Nanobody variants against ribosome-binding factor A

An arginine on a helix near the target's N-terminus sat at the centre of this site, surrounded by acidic and aromatic side chains from a nanobody. The target was ribosome-binding factor A from Mycoplasmatota. Every structure and binding effect I describe was computed, and none was measured.

Here is the target: MRSIPAARREEHLKQVLGIIIEGLDDKDLIFPSIIDIRLSNDLSVAKVFVSFFKKPNKGLEKLVSATNYIKKQLALYLKWRKIPNIIFKLDEVMEEGLKIDMIIKNIQSEKKPNI

And here is the starting nanobody: EVQLVESGGGLVQAGGSLRLFCAASGFTVSEYTMAWLRQAPGKRREWVADILPFGITIYADSVKDRFTISRDNAKNTVSLQMNSLKPEDTAIYFCAREPEIPGYSLDDIDADFDYWGQGTQVTVSS

This is the structural model for those sequences.
């Protein structure tokens, strides 16, 4: 159960990150969206769940490569004592769909014990 | 000397609209995160909306798409436009300022703010 102060901080991050990501001039970021943010209790780490209209793995790669720039921009907007380390992840629904597709392909082509 | 004074509260029918104002003195509102919070009788204070420096706005889920926070830098005021009001919106509404380097309380929303107005009553009748 997240406290009201923690939820408020997550919304701060969500809106500011949205502005920063929208401002990136990168053709591989195709309509990115922030779906959810999970901020650690000590505010040191933020997991940022994103989705893209197309090419989600390429878009995620670009966000990861831009993480240091994004963190610097966060510091300018938020003026927090400590800016959390940002970990970008694809939205859980999209990841589950990709896992299901991989499982179906593995069943049809080869028998592998692990995925 | 920092002061925040709310106004614009009153009685309104459900489905109606109301606009609250927060007049600030002793500091420039555009340099700070400014917030609206509310407290219903017997309830804990609830965060409603923020406006950050650079004009970024953020809302609690309960008011999203119905309330709009805005800022008038020339008048040094923050306002809250409240549309589609519900009886559940009945509360004392407070304007508050977040310090430049905010605290990180996980248990007490009030600790995120260093200055508060006296509050203005909003009552929504069914």

That arginine was R8, numbering sequentially along each chain rather than by an antibody scheme. The binder's CDR3 loop lay against it and the target's R9 and R81, while CDR2 reached along the helix past the target's H12. Each variant was built on the best design so far, the incumbent, and compared with it.

1. The Y104D variant's affinity was estimated to be higher than that of the starting design. In CDR3, the tyrosine had rested against the target's L43 and R81 and hydrogen-bonded to the backbone of R81 and K82. The aspartate kept only R81 as a partner but formed a salt bridge with it, suggesting that an acid suited this basic loop. Y104D was carried forward.

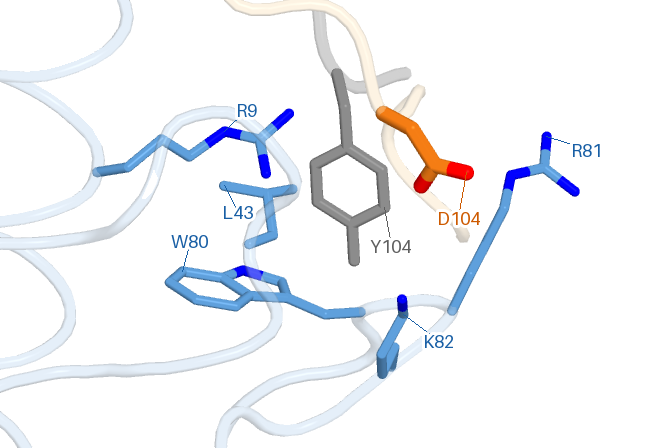
Y104D, with the old side chain in gray, the new one in orange, and target residues R9, L43, W80, R81 and K82 in blue. Here and below, any dashes link polar atoms that lie close in one sampled model; some don't hold up in repeat predictions, and the text doesn't count them.

2. Predicted binding after D112Y deteriorated. This CDR3 aspartate had formed salt bridges with the target's R8 and R9, whereas tyrosine merely leaned on P5 and R9. The binder's E98 picked up a salt bridge to R9, but that apparently could not replace an acid serving both arginines. The incumbent stayed.

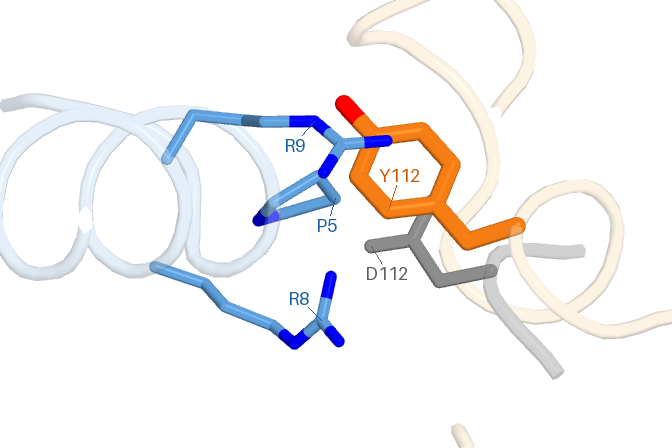
D112Y beside target residues P5, R8 and R9.

3. The takeaway for I56F was weaker modelled binding. In the incumbent, this CDR2 isoleucine touched Q15 and I19 on the target's helix. Phenylalanine kept both and reached V16 as well, so the contacts did not explain the decline. Touching more of the target was no guarantee of a gain, and isoleucine remained.

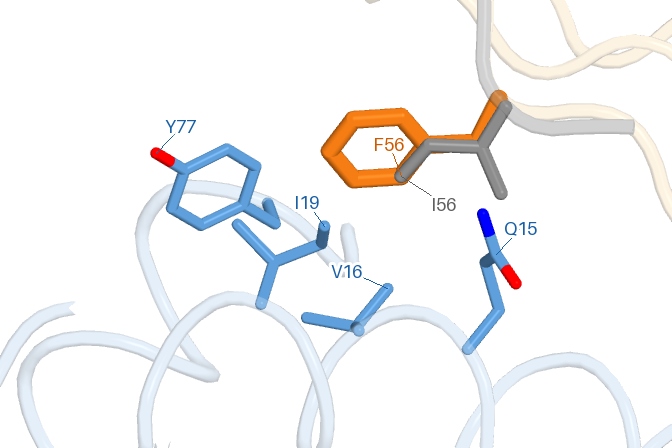
I56F with target residues Q15, V16, I19 and Y77.

4. The I58L/I109L variant's affinity was estimated to be lower than the incumbent's. L58 in CDR2 still met the target's E11, H12 and Q15, and L109 in CDR3 still met I4 and P5, but the binder's L106 lost its backbone hydrogen bond to the target's S3. A beta-branched shape may have fitted better at one position or both. Neither mutation was kept.

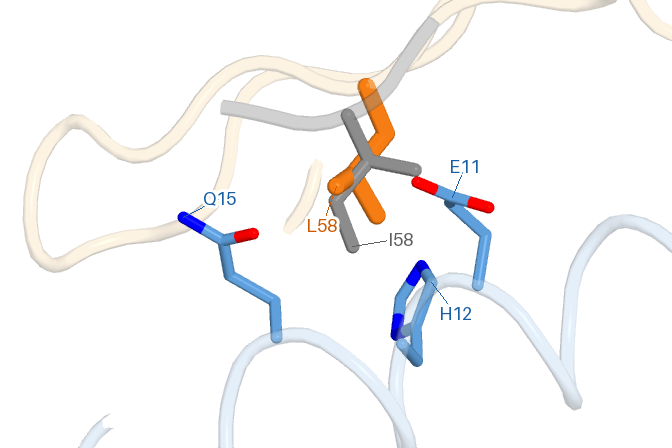
I58L against target residues E11, H12 and Q15.

5. After I109D/D112F, computed binding deteriorated sharply, and the pair was dropped. Binder position 109 traded its nonpolar contact with the target's I4 and P5 for a salt bridge to R9. Position 112 gave up its salt bridges to R8 and R9 and simply lay against R9. Backbone hydrogen bonds from the binder's G103 and L106 to the target's R9 and S3 also disappeared, although L106 gained one with N41. Net charge was unchanged, so the placement of acid and hydrophobe probably mattered.

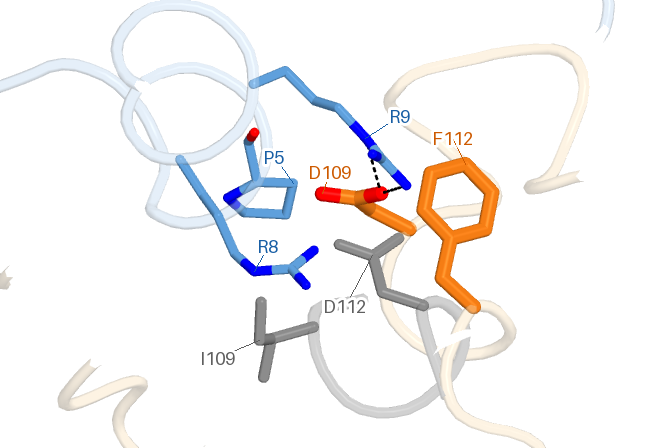
I109D/D112F near target residues P5, R8 and R9, with the old binder laid onto the new pose.

6. For I101E/P102L, the prediction was improved binding. In CDR3, E101 lay against the target's R81, as isoleucine had. L102 kept proline's contact with the target's W80, added R9, and formed backbone-to-backbone hydrogen bonds with K79 and R81. Leucine has the backbone NH that proline lacks, which plausibly helped, though this variant alone could not divide the credit. Both mutations joined the incumbent.

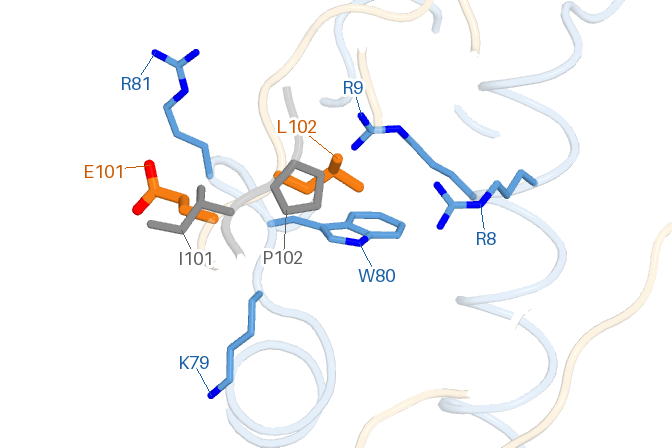
I101E/P102L among target residues R8, R9, K79, W80 and R81.

7. The D50W/F113Y variant's affinity was estimated to be far below the incumbent's. D50 in CDR2 had made a salt bridge with the target's R8 and a hydrogen bond with H12, while F113 in CDR3 pressed against R8. The variant could not be placed reliably on the target, so its contacts were unknown. Lost charge and crowding around R8 were reasonable suspects, and the incumbent stood.

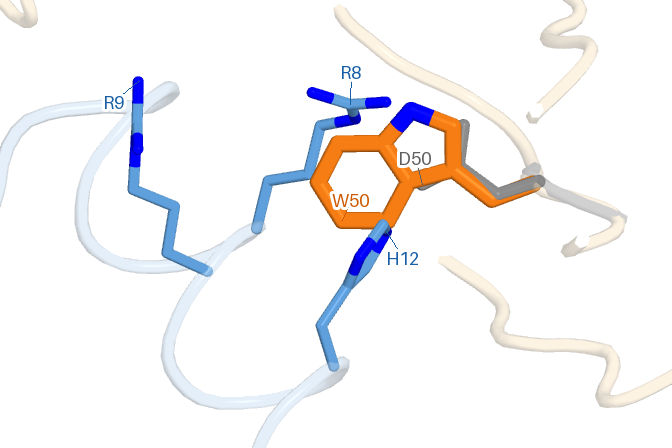
D50W near target residues R8, R9 and H12, with the variant laid onto the earlier design's pose.

8. Modelled binding after L102K/G103A fell steeply. The binder's A103 preserved glycine's backbone hydrogen bond to the target's R9. K102 still touched the target's R9 and W80, but it lost the backbone pairing with K79 and R81 and brought a positive charge close to R8 and R9. Repulsion seemed likely, although a cost from alanine could not be excluded. Both mutations were discarded.

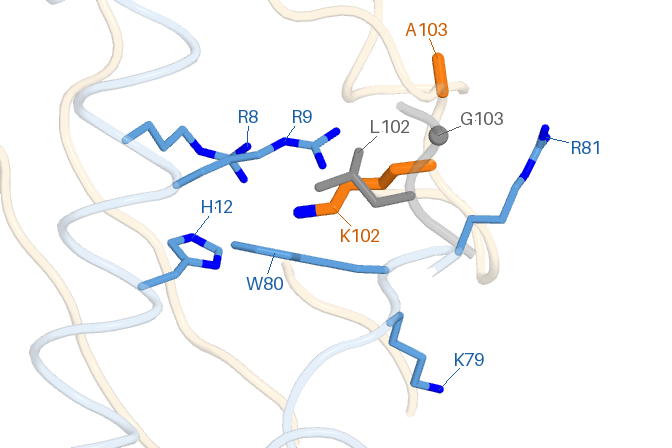
L102K/G103A with target residues R8, R9, H12, K79, W80 and R81.

9. The takeaway for I58V/S105D was stronger predicted binding. The smaller valine in CDR2 met the same target residues as isoleucine, namely E11, H12 and Q15. In CDR3, serine had only grazed the target's R9, and aspartate only grazed P5 and R9. The contacts offered no clear explanation, though extra negative charge near a basic surface might have helped. The pair was carried forward.

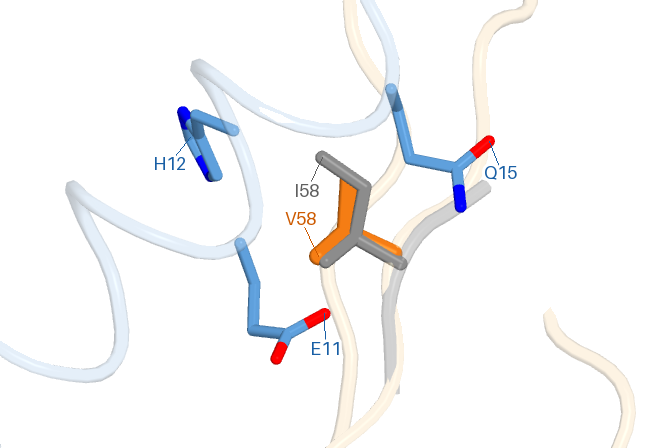
I58V against target residues E11, H12 and Q15.

10. The L102P variant's affinity was estimated to be much lower than the incumbent's. Restoring proline erased the backbone hydrogen bonds to the target's K79 and R81 and the snug fit against R9 and W80, leaving faint contact with R9 and K79. The binder's E101 and L106 also lost their hold on the target's R81 and R9, respectively. This single mutation showed that leucine mattered in its own right, probably through both backbone and side chain, and L102 stayed.

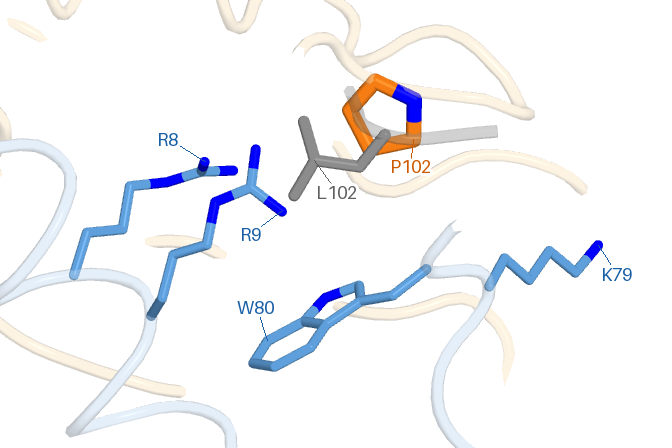
L102P beside target residues R8, R9, K79 and W80.

11. After F113E, expected binding deteriorated greatly. The glutamate did form a salt bridge with the target's R8, where the ring had rested. But the binder shifted, its D50 no longer nestled against R8, and its L102 and G103 lost backbone hydrogen bonds to the target's R81 and R9, respectively. With acids already around it, R8 apparently needed the ring more than another charge. Phenylalanine was retained.

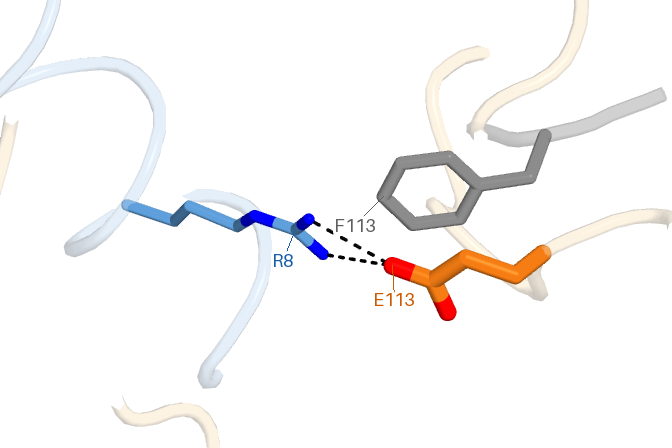
F113E next to target residue R8.

12. For L102K/D104S, the prediction was much weaker binding. Lysine again sat near the target's R8 and R9 without the backbone pairing, and this time it lost W80 too. The binder's D104, by now resting against the target's L43 and R81, became a serine that scarcely reached L43. Either change could have contributed, though both lysine variants were consistent with charge repulsion. The incumbent was unchanged.

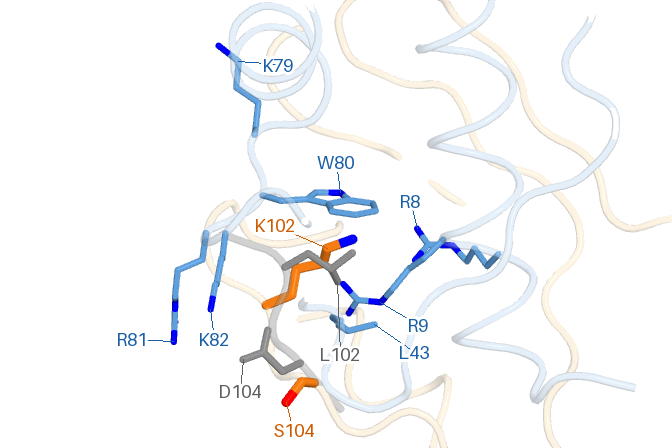
L102K/D104S among target residues R8, R9, L43, K79, W80, R81 and K82.

13. The E100P/L102P variant's estimated affinity was far lower than the incumbent's. Position 100 in CDR3 only brushed the target's K79, before and after. Proline at 102 again removed the backbone pairing with the target's K79 and R81 and loosened contact with R9 and W80. Since L102P alone had been very costly, this said little about E100P, and neither was kept.

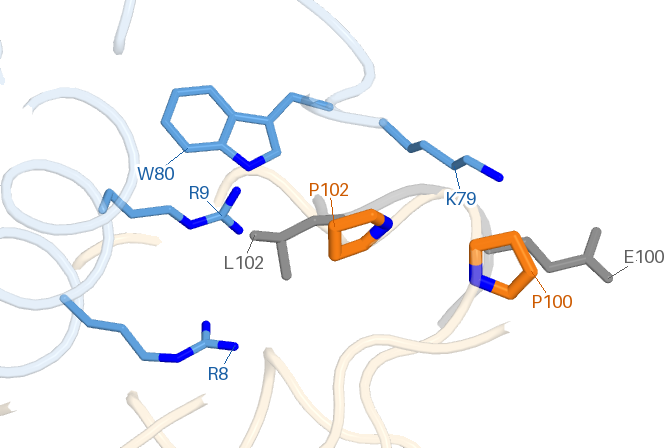
E100P/L102P with target residues R8, R9, K79 and W80.

14. Computed binding after F54V/I109Y declined. In CDR2, valine still touched the target's Y77, though with less surface to offer than a ring. In CDR3, tyrosine kept the target's I4 and P5, hydrogen-bonded to the I4 backbone and reached R8, while the binder's D50 lost its close packing against R8. The cost could have come from either position, and the pair was set aside.

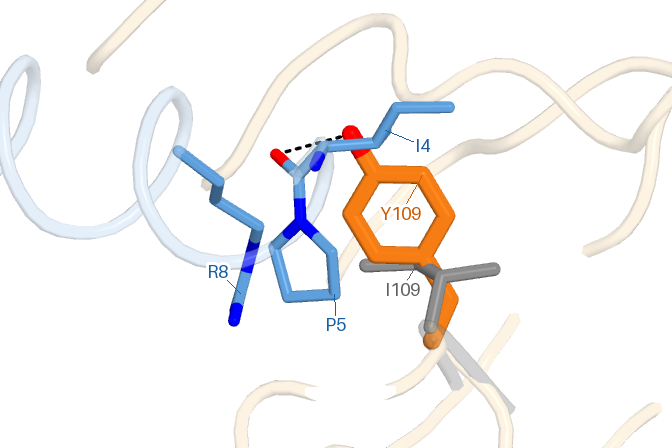
I109Y beside target residues I4, P5 and R8.

15. The takeaway for L106Y was a drop in predicted binding. This CDR3 leucine had nestled among the target's P5, A6, R9, N41 and L43, with a backbone hydrogen bond to S3. Tyrosine only skimmed P5 and R9, suggesting that its ring did not fit the niche. A new backbone hydrogen bond between the binder's E31 and the target's K79 did not make up the difference, so leucine stayed.

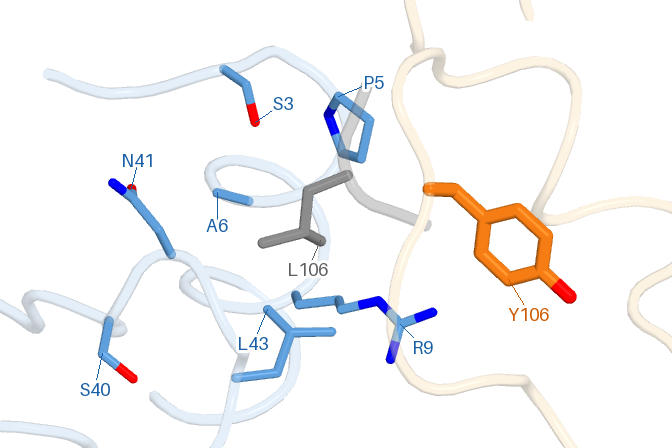
L106Y among target residues S3, P5, A6, R9, S40, N41 and L43.

The best design overall was therefore variant 9, carrying I58V/I101E/P102L/Y104D/S105D. It was predicted to bind far better than the start, and its interface was modelled with confidence.

Here is its sequence: EVQLVESGGGLVQAGGSLRLFCAASGFTVSEYTMAWLRQAPGKRREWVADILPFGITVYADSVKDRFTISRDNAKNTVSLQMNSLKPEDTAIYFCAREPEELGDDLDDIDADFDYWGQGTQVTVSS

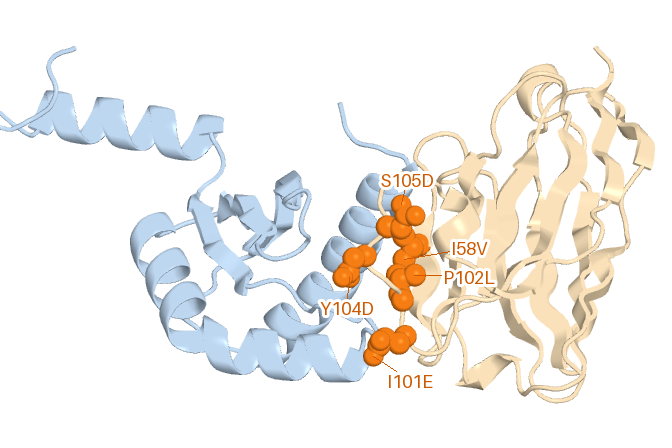
The whole final complex, with the target in pale blue, the binder in pale orange and the side chains that differ from the start as orange spheres.

So what did this target want from a binder? Around its R8 and R9, the predictions favored well-placed acids alongside aromatic rings. The binder's D50, E98 and D112 supplied the charge, with D112 reaching both arginines, while its W47 and F113 lay against R8.

Along CDR3, they favored leucine at 102, with a backbone free to pair with the target's K79 and R81, aspartate over tyrosine at 104, and leucine at 106 in the niche by the target's A6 and N41. Compact branched side chains were preferred at binder positions 56, 58 and 109, although the last two were only ever changed alongside other positions.

The predictions argued against proline at binder position 102 and, less directly, against lysine there beside the target's arginines. They also disfavored trading the acid at 112 for a ring, trading the ring at 113 for an acid, and putting bulky aromatics at 56 or 106.